# Shaping a minibinder for an actinomycete carrier domain

The target is a carrier domain-containing protein from Actinomycetes, possibly a single domain of it. Its binding site is a mostly helical surface, met here by the β-strands of a 94-residue minibinder.

Target sequence: MADVDMTDVDMADGVVLAEWCDVLDVDAPSADDDFFELGGNSLLAVTLIERIESRLGVEVPLEQFFVDGRLGTLLDSARSAGAR

Starting binder: SPIRKSFEFEKEVDVEKIKNRVKEIAEEVLGKIEVVNEAPGGFFFEHKGKLVVLLRIFKHKGKIVVEILVLDKEKGEEIAKKLEKYMKEYKKLQ

Predicted complex (target, then binder):
Amino acid sequence: MADVDMTDVDMADGVVLAEWCDVLDVDAPSADDDFFELGGNSLLAVTLIERIESRLGVEVPLEQFFVDGRLGTLLDSARSAGAR
Amino acid sequence: SPIRKSFEFEKEVDVEKIKNRVKEIAEEVLGKIEVVNEAPGGFFFEHKGKLVVLLRIFKHKGKIVVEILVLDKEKGEEIAKKLEKYMKEYKKLQ
Repeated sequence: MADVDMTDVDMADGVVLAEWCDVLDVDAPSADDDFFELGGNSLLAVTLIERIESRLGVEVPLEQFFVDGRLGTLLDSARSAGAR
Repeated sequence: SPIRKSFEFEKEVDVEKIKNRVKEIAEEVLGKIEVVNEAPGGFFFEHKGKLVVLLRIFKHKGKIVVEILVLDKEKGEEIAKKLEKYMKEYKKLQ
């Protein structure tokens, strides 16, 4: 059994998806989508991460997001930060 | 708020020269800077363990893009102004 309640996972995912869609102005996100390929930039990336951290009360590694900007990886990062 | 500056080039740029000049300018304003390279074409400039400048150099639509994000709250405008001056002079000489 995962350490995280499924309700907590749904809340973390919901926040990430909402902010991703808002920042990039998209409505059908996929886990394989890459933030920078979809028109993101460094300012938008910082904005996205700060919003996620604020709403979830967690730290999300910004440096890792610049290494791998996929939505699925960001979802995993937010879930893992919440488990701490 | 962070300050973003972006510059486009038709030709390859001297990544090491730009990285070194960004470090020098940030050090002039803030003091000691550590440079961390965690990704291809991506440099994090840290002061006292905090990210103060991000430099990304990447190819987009056939052009080379130099993207600089300045995150320092107190001195960020001064740093951004100096970096923009440098990048504009760099572009003129290319």

On the target, helices supply the hydrophobic F36, L43, V46, L62, F66 and V67, the polar S42 and the acidic E63, while a loop adds G40 and N41. All structures, and all verdicts on whether binding strengthens, weakens or holds, are computed rather than measured. Each design is made from, and compared with, the best one so far, called the working design.

## 1. Position 39

What happens with A to M at position 39, on the binder's second strand? The score is essentially unchanged. Alanine rests against target V67, and the longer methionine reaches target F66 too. The added contact brings no clear predicted benefit, so the starting binder remains the working design.

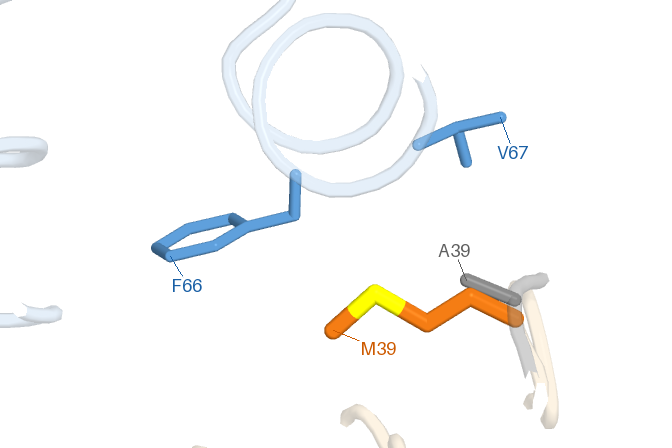
A to M at position 39 beside target F66 and V67, with the old side chain gray, the new one orange and target residues blue. In every panel, a dashed line is a polar contact in that particular model; only those that persist from model to model count as bonds in the text.

## 2. Position 42

How does G to L at position 42, on the third strand, fare? The calculation favors it. Glycine has no lasting contact with the target, whereas leucine lies against target F66, although binder F44 loses its own contact with that ring. Leucine probably covers hydrophobic surface that glycine leaves open. It joins the working design.

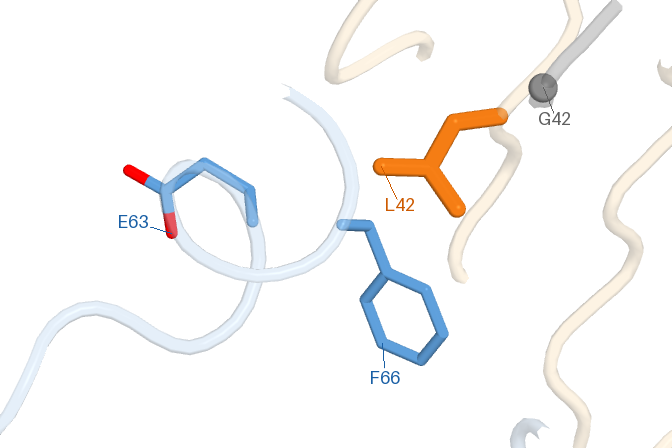
G to L at position 42, with target E63 and F66.

## 3. Positions 67 and 71

What comes of pairing E to Q at position 67 with L to Y at position 71? This design is far inferior by the score and is dropped. Binder E67, on the fifth strand, hydrogen-bonds to target S42, including its backbone, while the binder's loop residue L71 grazes target V46. The variant cannot be placed reliably on the target. Losing the carboxylate may weaken those bonds, but neither mutation can be blamed alone.

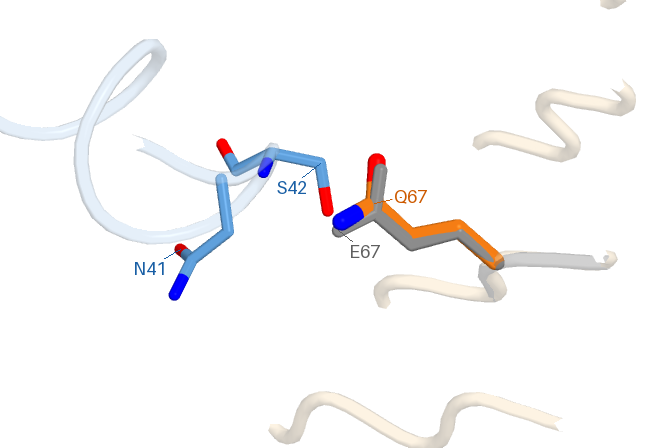
E to Q at position 67, overlaid on the earlier design's pose near target N41 and S42.

## 4. Position 4

What does R to L at position 4, on the first strand, do? It is strongly favored by the calculation. Both side chains lie against target N41 and L43, and elsewhere binder E67 loses its packing against target S42. With the partners at position 4 unchanged, the gain plausibly comes from setting a nonpolar group beside target L43 in place of a charge that prefers water. Leucine is carried forward.

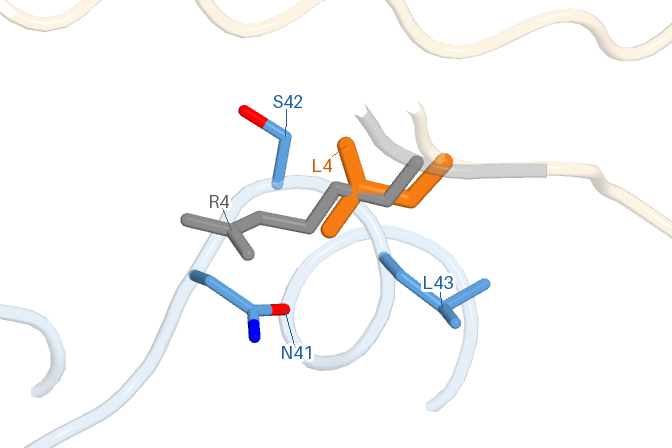
R to L at position 4, with target N41, S42 and L43.

## 5. Position 56

And R to M at position 56, on the fourth strand? The calculation strongly disfavors it. Arginine spans target F36 and F66, but methionine keeps only F36. Binder L42 and F44 pick up contacts, while binder E38 and L69 part from target E63 and V46, respectively. Arginine's long chain and flat, charged tip may suit the two aromatic rings, and it stays.

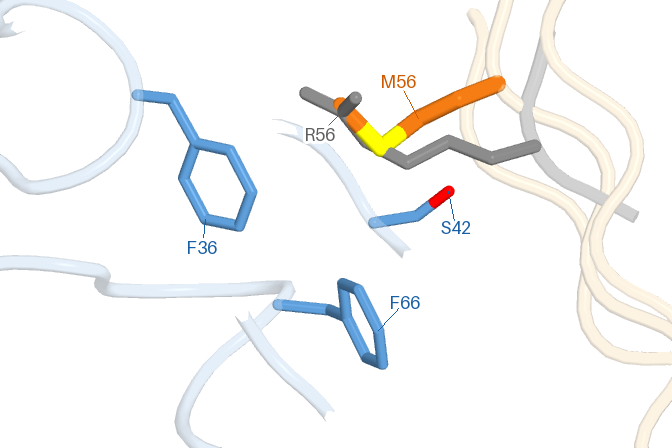
R to M at position 56, with target F36, S42 and F66.

## 6. Positions 2 and 4

Where does P to N at position 2, together with L to Y at position 4, leave the design? It comes out about level by the score. Proline, in a binder loop, sits against target L43, whereas asparagine only brushes target L43, V46 and E50. Tyrosine keeps leucine's partners, target N41 and L43, and binder L69 loses touch with target S42. The mutations could each be neutral or could cancel out, and neither is kept.

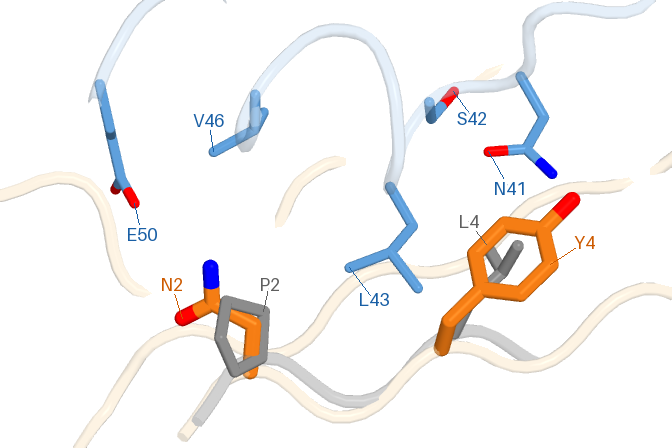
P to N at position 2 and L to Y at position 4, with target N41, S42, L43, V46 and E50.

## 7. Position 56

How does the binder respond to R to L at position 56? By the score, the result is far inferior. Leucine retains target F66 and loses F36, the reverse of methionine. A shorter hydrophobic side chain seems unable to serve both rings, so the working design keeps arginine.

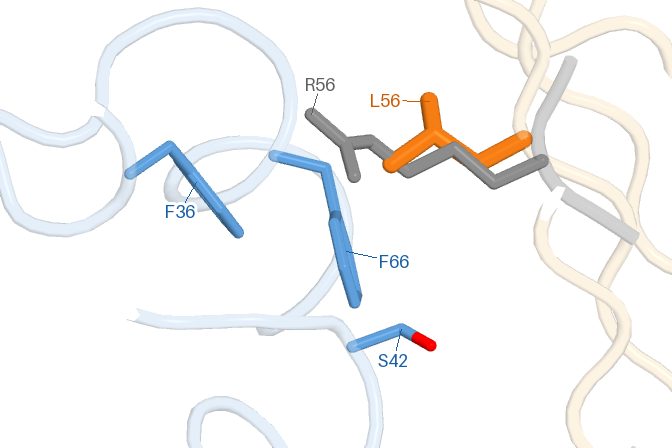
R to L at position 56, with target F36, S42 and F66.

## 8. Position 69

What follows from L to K at position 69, on the fifth strand? The mutation is heavily disfavored by the calculation. Leucine nestles against target S42, L43 and V46, while the lysine variant yields no trustworthy model of the complex. A likely reason is the cost of burying a charge on this largely nonpolar patch. Leucine remains.

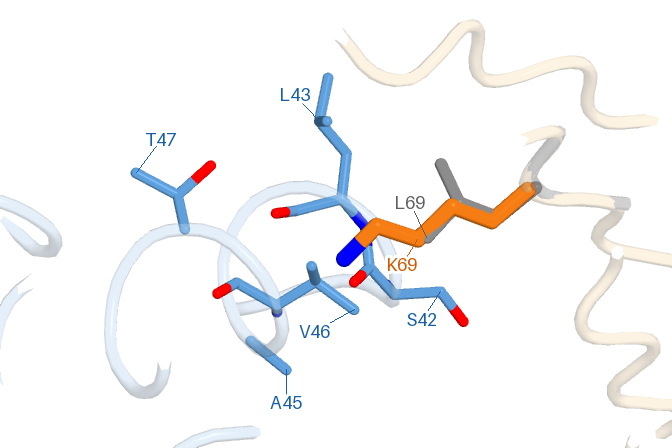
L to K at position 69, overlaid on the earlier design's pose near target S42, L43, A45, V46 and T47.

## 9. Position 4

What about L to T at position 4? This design is far inferior by the score and is set aside. Leucine lies against target N41 and L43, but threonine only skims S42 and L43. The binder shifts: its P2 and L69 leave target L43 and gain target V46 and F66, respectively. Threonine is probably too short and polar to hold this part of the interface in place.

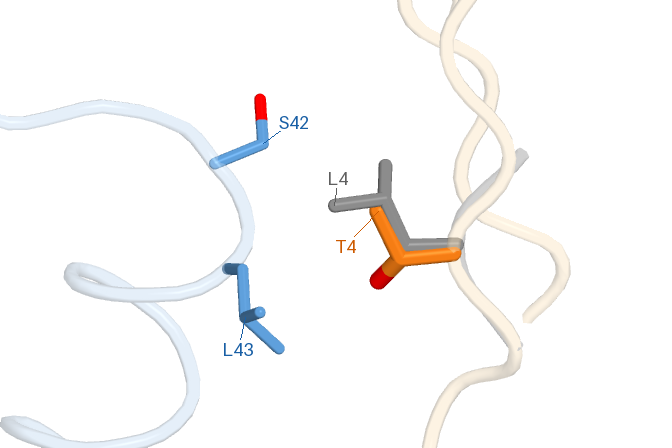
L to T at position 4 near target S42 and L43, with the old binder overlaid on the new pose.

## 10. Position 4

How does L to Y at position 4 do on its own? The calculation disfavors it, and leucine stays. Tyrosine meets the same target residues, N41 and L43, so its contacts do not explain the loss. Elsewhere, binder F44 regains target F66, and binder E46 comes near the like-charged target E63. Since design 6 holds level with this same tyrosine, its asparagine at position 2 may compensate.

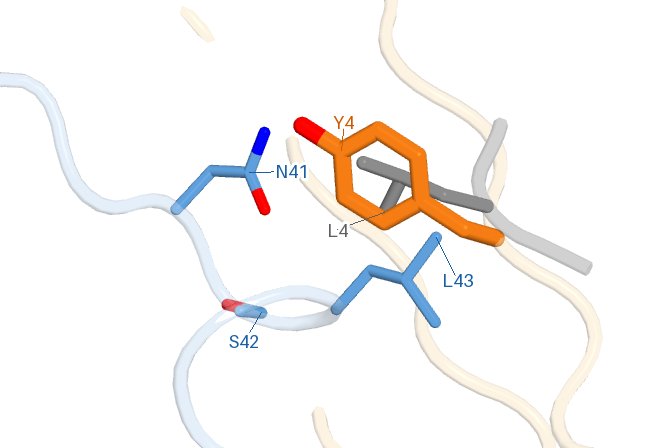
L to Y at position 4, with target N41, S42 and L43.

## 11. Position 56

What is the effect of R to I at position 56? It is strongly disfavored by the calculation and is not kept. Arginine lies across target F36 and F66, but with isoleucine the binder's placement is too uncertain to read contacts from. The short, branched side chain presumably lacks arginine's reach.

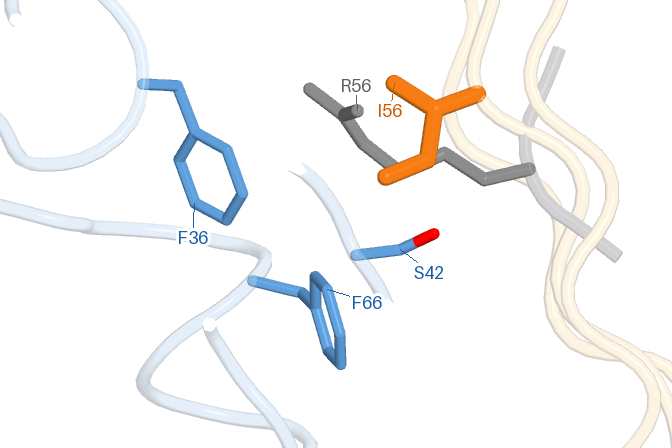
R to I at position 56, overlaid on the earlier design's pose near target F36, S42 and F66.

## 12. Position 38

How does E to L at position 38, on the second strand, turn out? It is superior by the score. Glutamate presses against target E63, bringing two negative charges together. Leucine keeps the contact without the charge, which likely relieves repulsion. Binder F44 also regains target F66, although binder E46 now sits close to target E63. This becomes the working design.

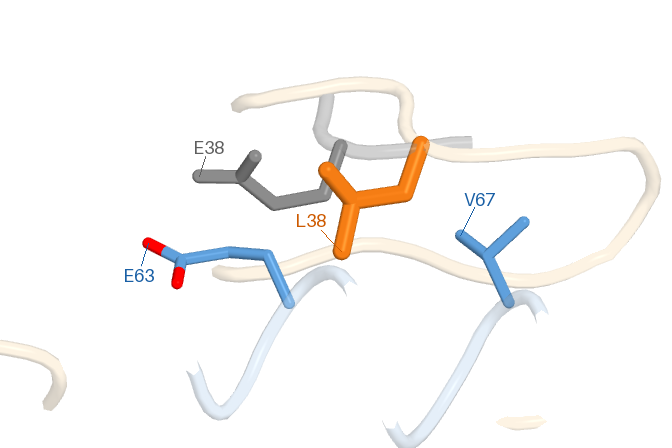
E to L at position 38, with target E63 and V67.

## 13. Positions 4 and 37

What if L to Y at position 4 comes with N to E at position 37? The calculation disfavors the pair, and both are dropped. Leucine here touches only target L43, while tyrosine touches N41 as well. Position 37, on the second strand, has no consistent target contact in either form. The loss agrees with design 10, though the two mutations are not separated here.

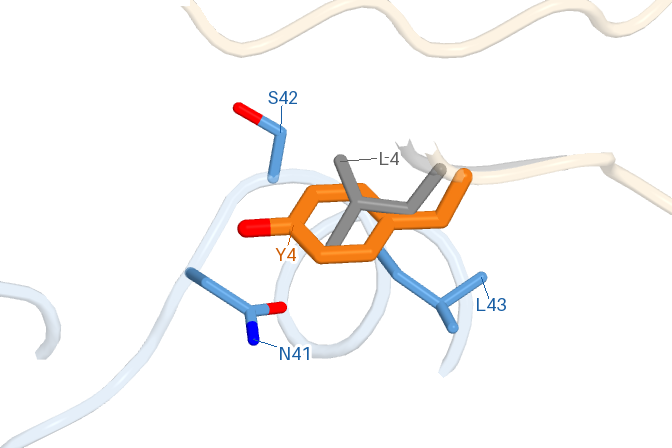
L to Y at position 4, shown beside target N41, S42 and L43.

## 14. Position 44

What does F to D at position 44, on the third strand, bring? The design is far inferior by the score. Phenylalanine covers target L62, E63 and F66, whereas aspartate gives up that packing and puts a negative charge near E63. Binder R56 also loses target F66, and binder L69 and L71 lose target V46. Lost hydrophobic contact and added repulsion probably both contribute. Phenylalanine stays.

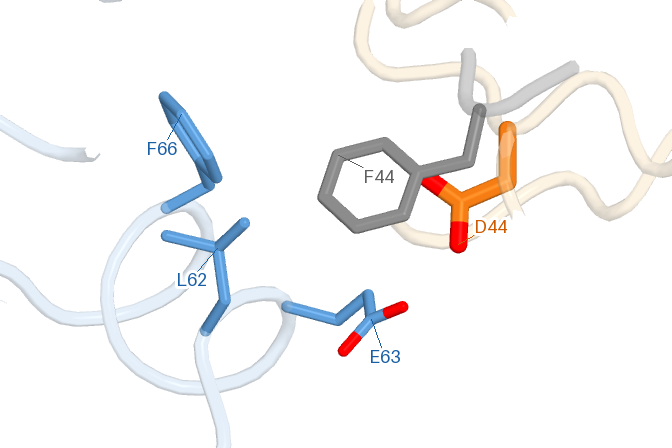
F to D at position 44, with target L62, E63 and F66.

## 15. Position 4

How does L to F at position 4 compare? The calculation has no clear preference, so leucine is retained. Phenylalanine keeps target L43 and adds N41, while binder L71 slips off target V46. An aromatic ring evidently can fit, which suggests that tyrosine's drawback lies in its hydroxyl group.

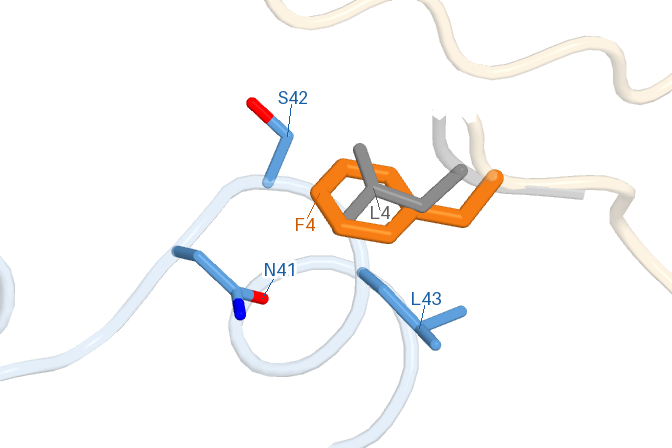
L to F at position 4, with target N41, S42 and L43.

## 16. Positions 4 and 46

What results from L to M at position 4 plus E to K at position 46? The combination is favored by the calculation. Methionine holds on to target L43 and adds N41. On the third strand, lysine replaces a like-charge encounter with target E63 by a salt bridge. Binder E67 also regains its packing against target S42. The charge reversal is an appealing explanation, but either mutation could be responsible. Both enter the working design.

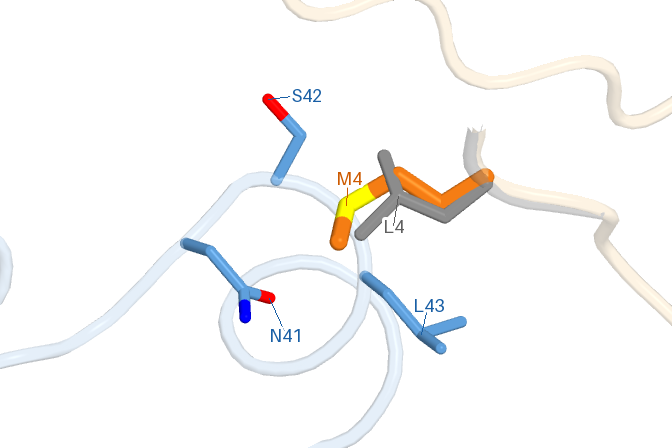
L to M at position 4, with target N41, S42 and L43.

## 17. Position 67

What happens with E to D at position 67? By the score it is far inferior, and glutamate stays. Glutamate fits against target N41 and S42 and hydrogen-bonds to S42, including its backbone. Aspartate has the same charge but is one carbon shorter, and it makes only glancing contact with the two residues. Charge alone appears insufficient without the length to form those bonds.

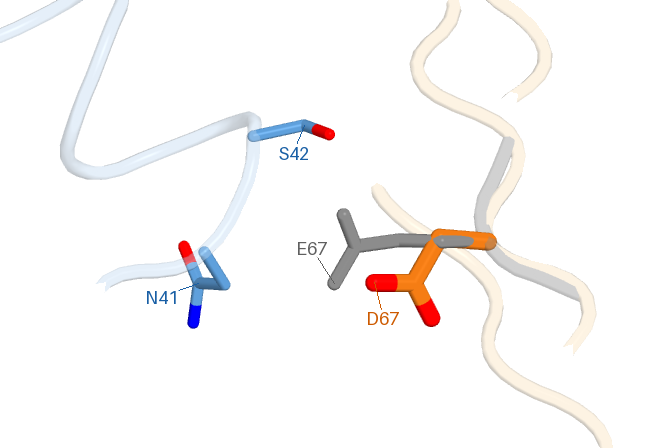
E to D at position 67, with target N41 and S42.

## 18. Position 56

How does R to I at position 56 fare now that positions 4, 38 and 46 have changed? The calculation disfavors it by a wide margin. Isoleucine touches target F66 but misses F36, whereas arginine meets both. This supports the idea that the position needs to span the two rings, and arginine is kept.

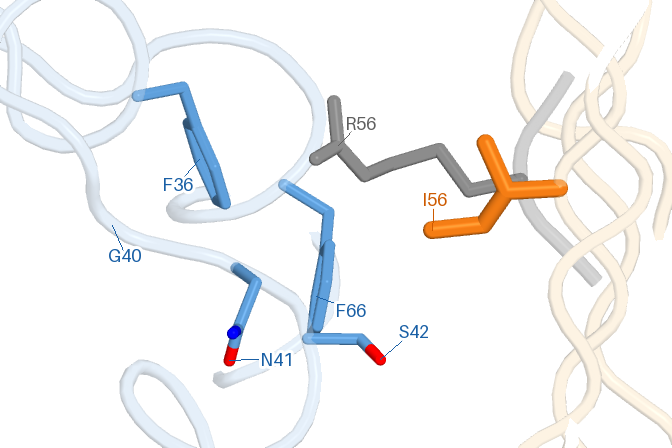
R to I at position 56, with target F36, G40, N41, S42 and F66.

## What this target wants from a binder

The best overall is design 16, which is far superior to the start by the score and has a confidently predicted interface. It carries R to M at position 4, E to L at position 38, G to L at position 42 and E to K at position 46.

Final binder: SPIMKSFEFEKEVDVEKIKNRVKEIAEEVLGKIEVVNLAPGLFFFKHKGKLVVLLRIFKHKGKIVVEILVLDKEKGEEIAKKLEKYMKEYKKLQ

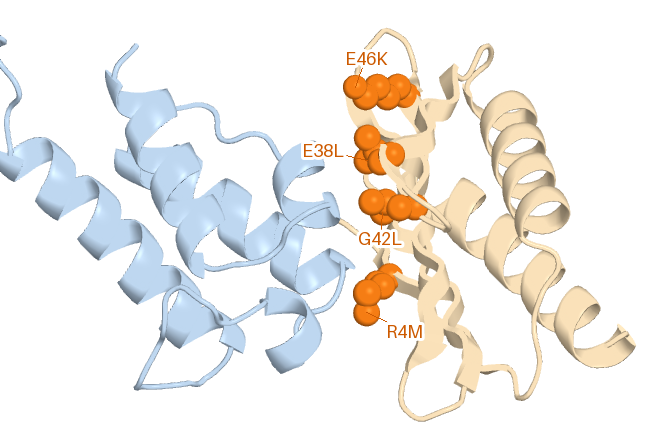
The whole final complex, with the target pale blue, the binder pale orange and side chains that differ from the start as orange spheres.

Around target L43 and V46, the predictions favor nonpolar cover from binder positions 4 and 69, flanked by binder P2 and L71. Position 4 does well with a sizeable hydrophobic side chain: leucine, phenylalanine or methionine, the last tested only alongside lysine at position 46. Arginine, threonine and, less severely, tyrosine are disfavored there, as is lysine in place of binder L69.

Around target F66, the predictions favor leucine at binder position 42 and phenylalanine at 44, with binder L54 also in contact. They strongly prefer arginine at 56, the only residue tried there that is seen to reach both target F36 and F66. Opposite target S42, they favor glutamate at binder position 67 over the shorter aspartate.

Near target E63, the predictions favor keeping acidic side chains away: the best design places leucine at binder position 38 and a salt-bridging lysine at 46.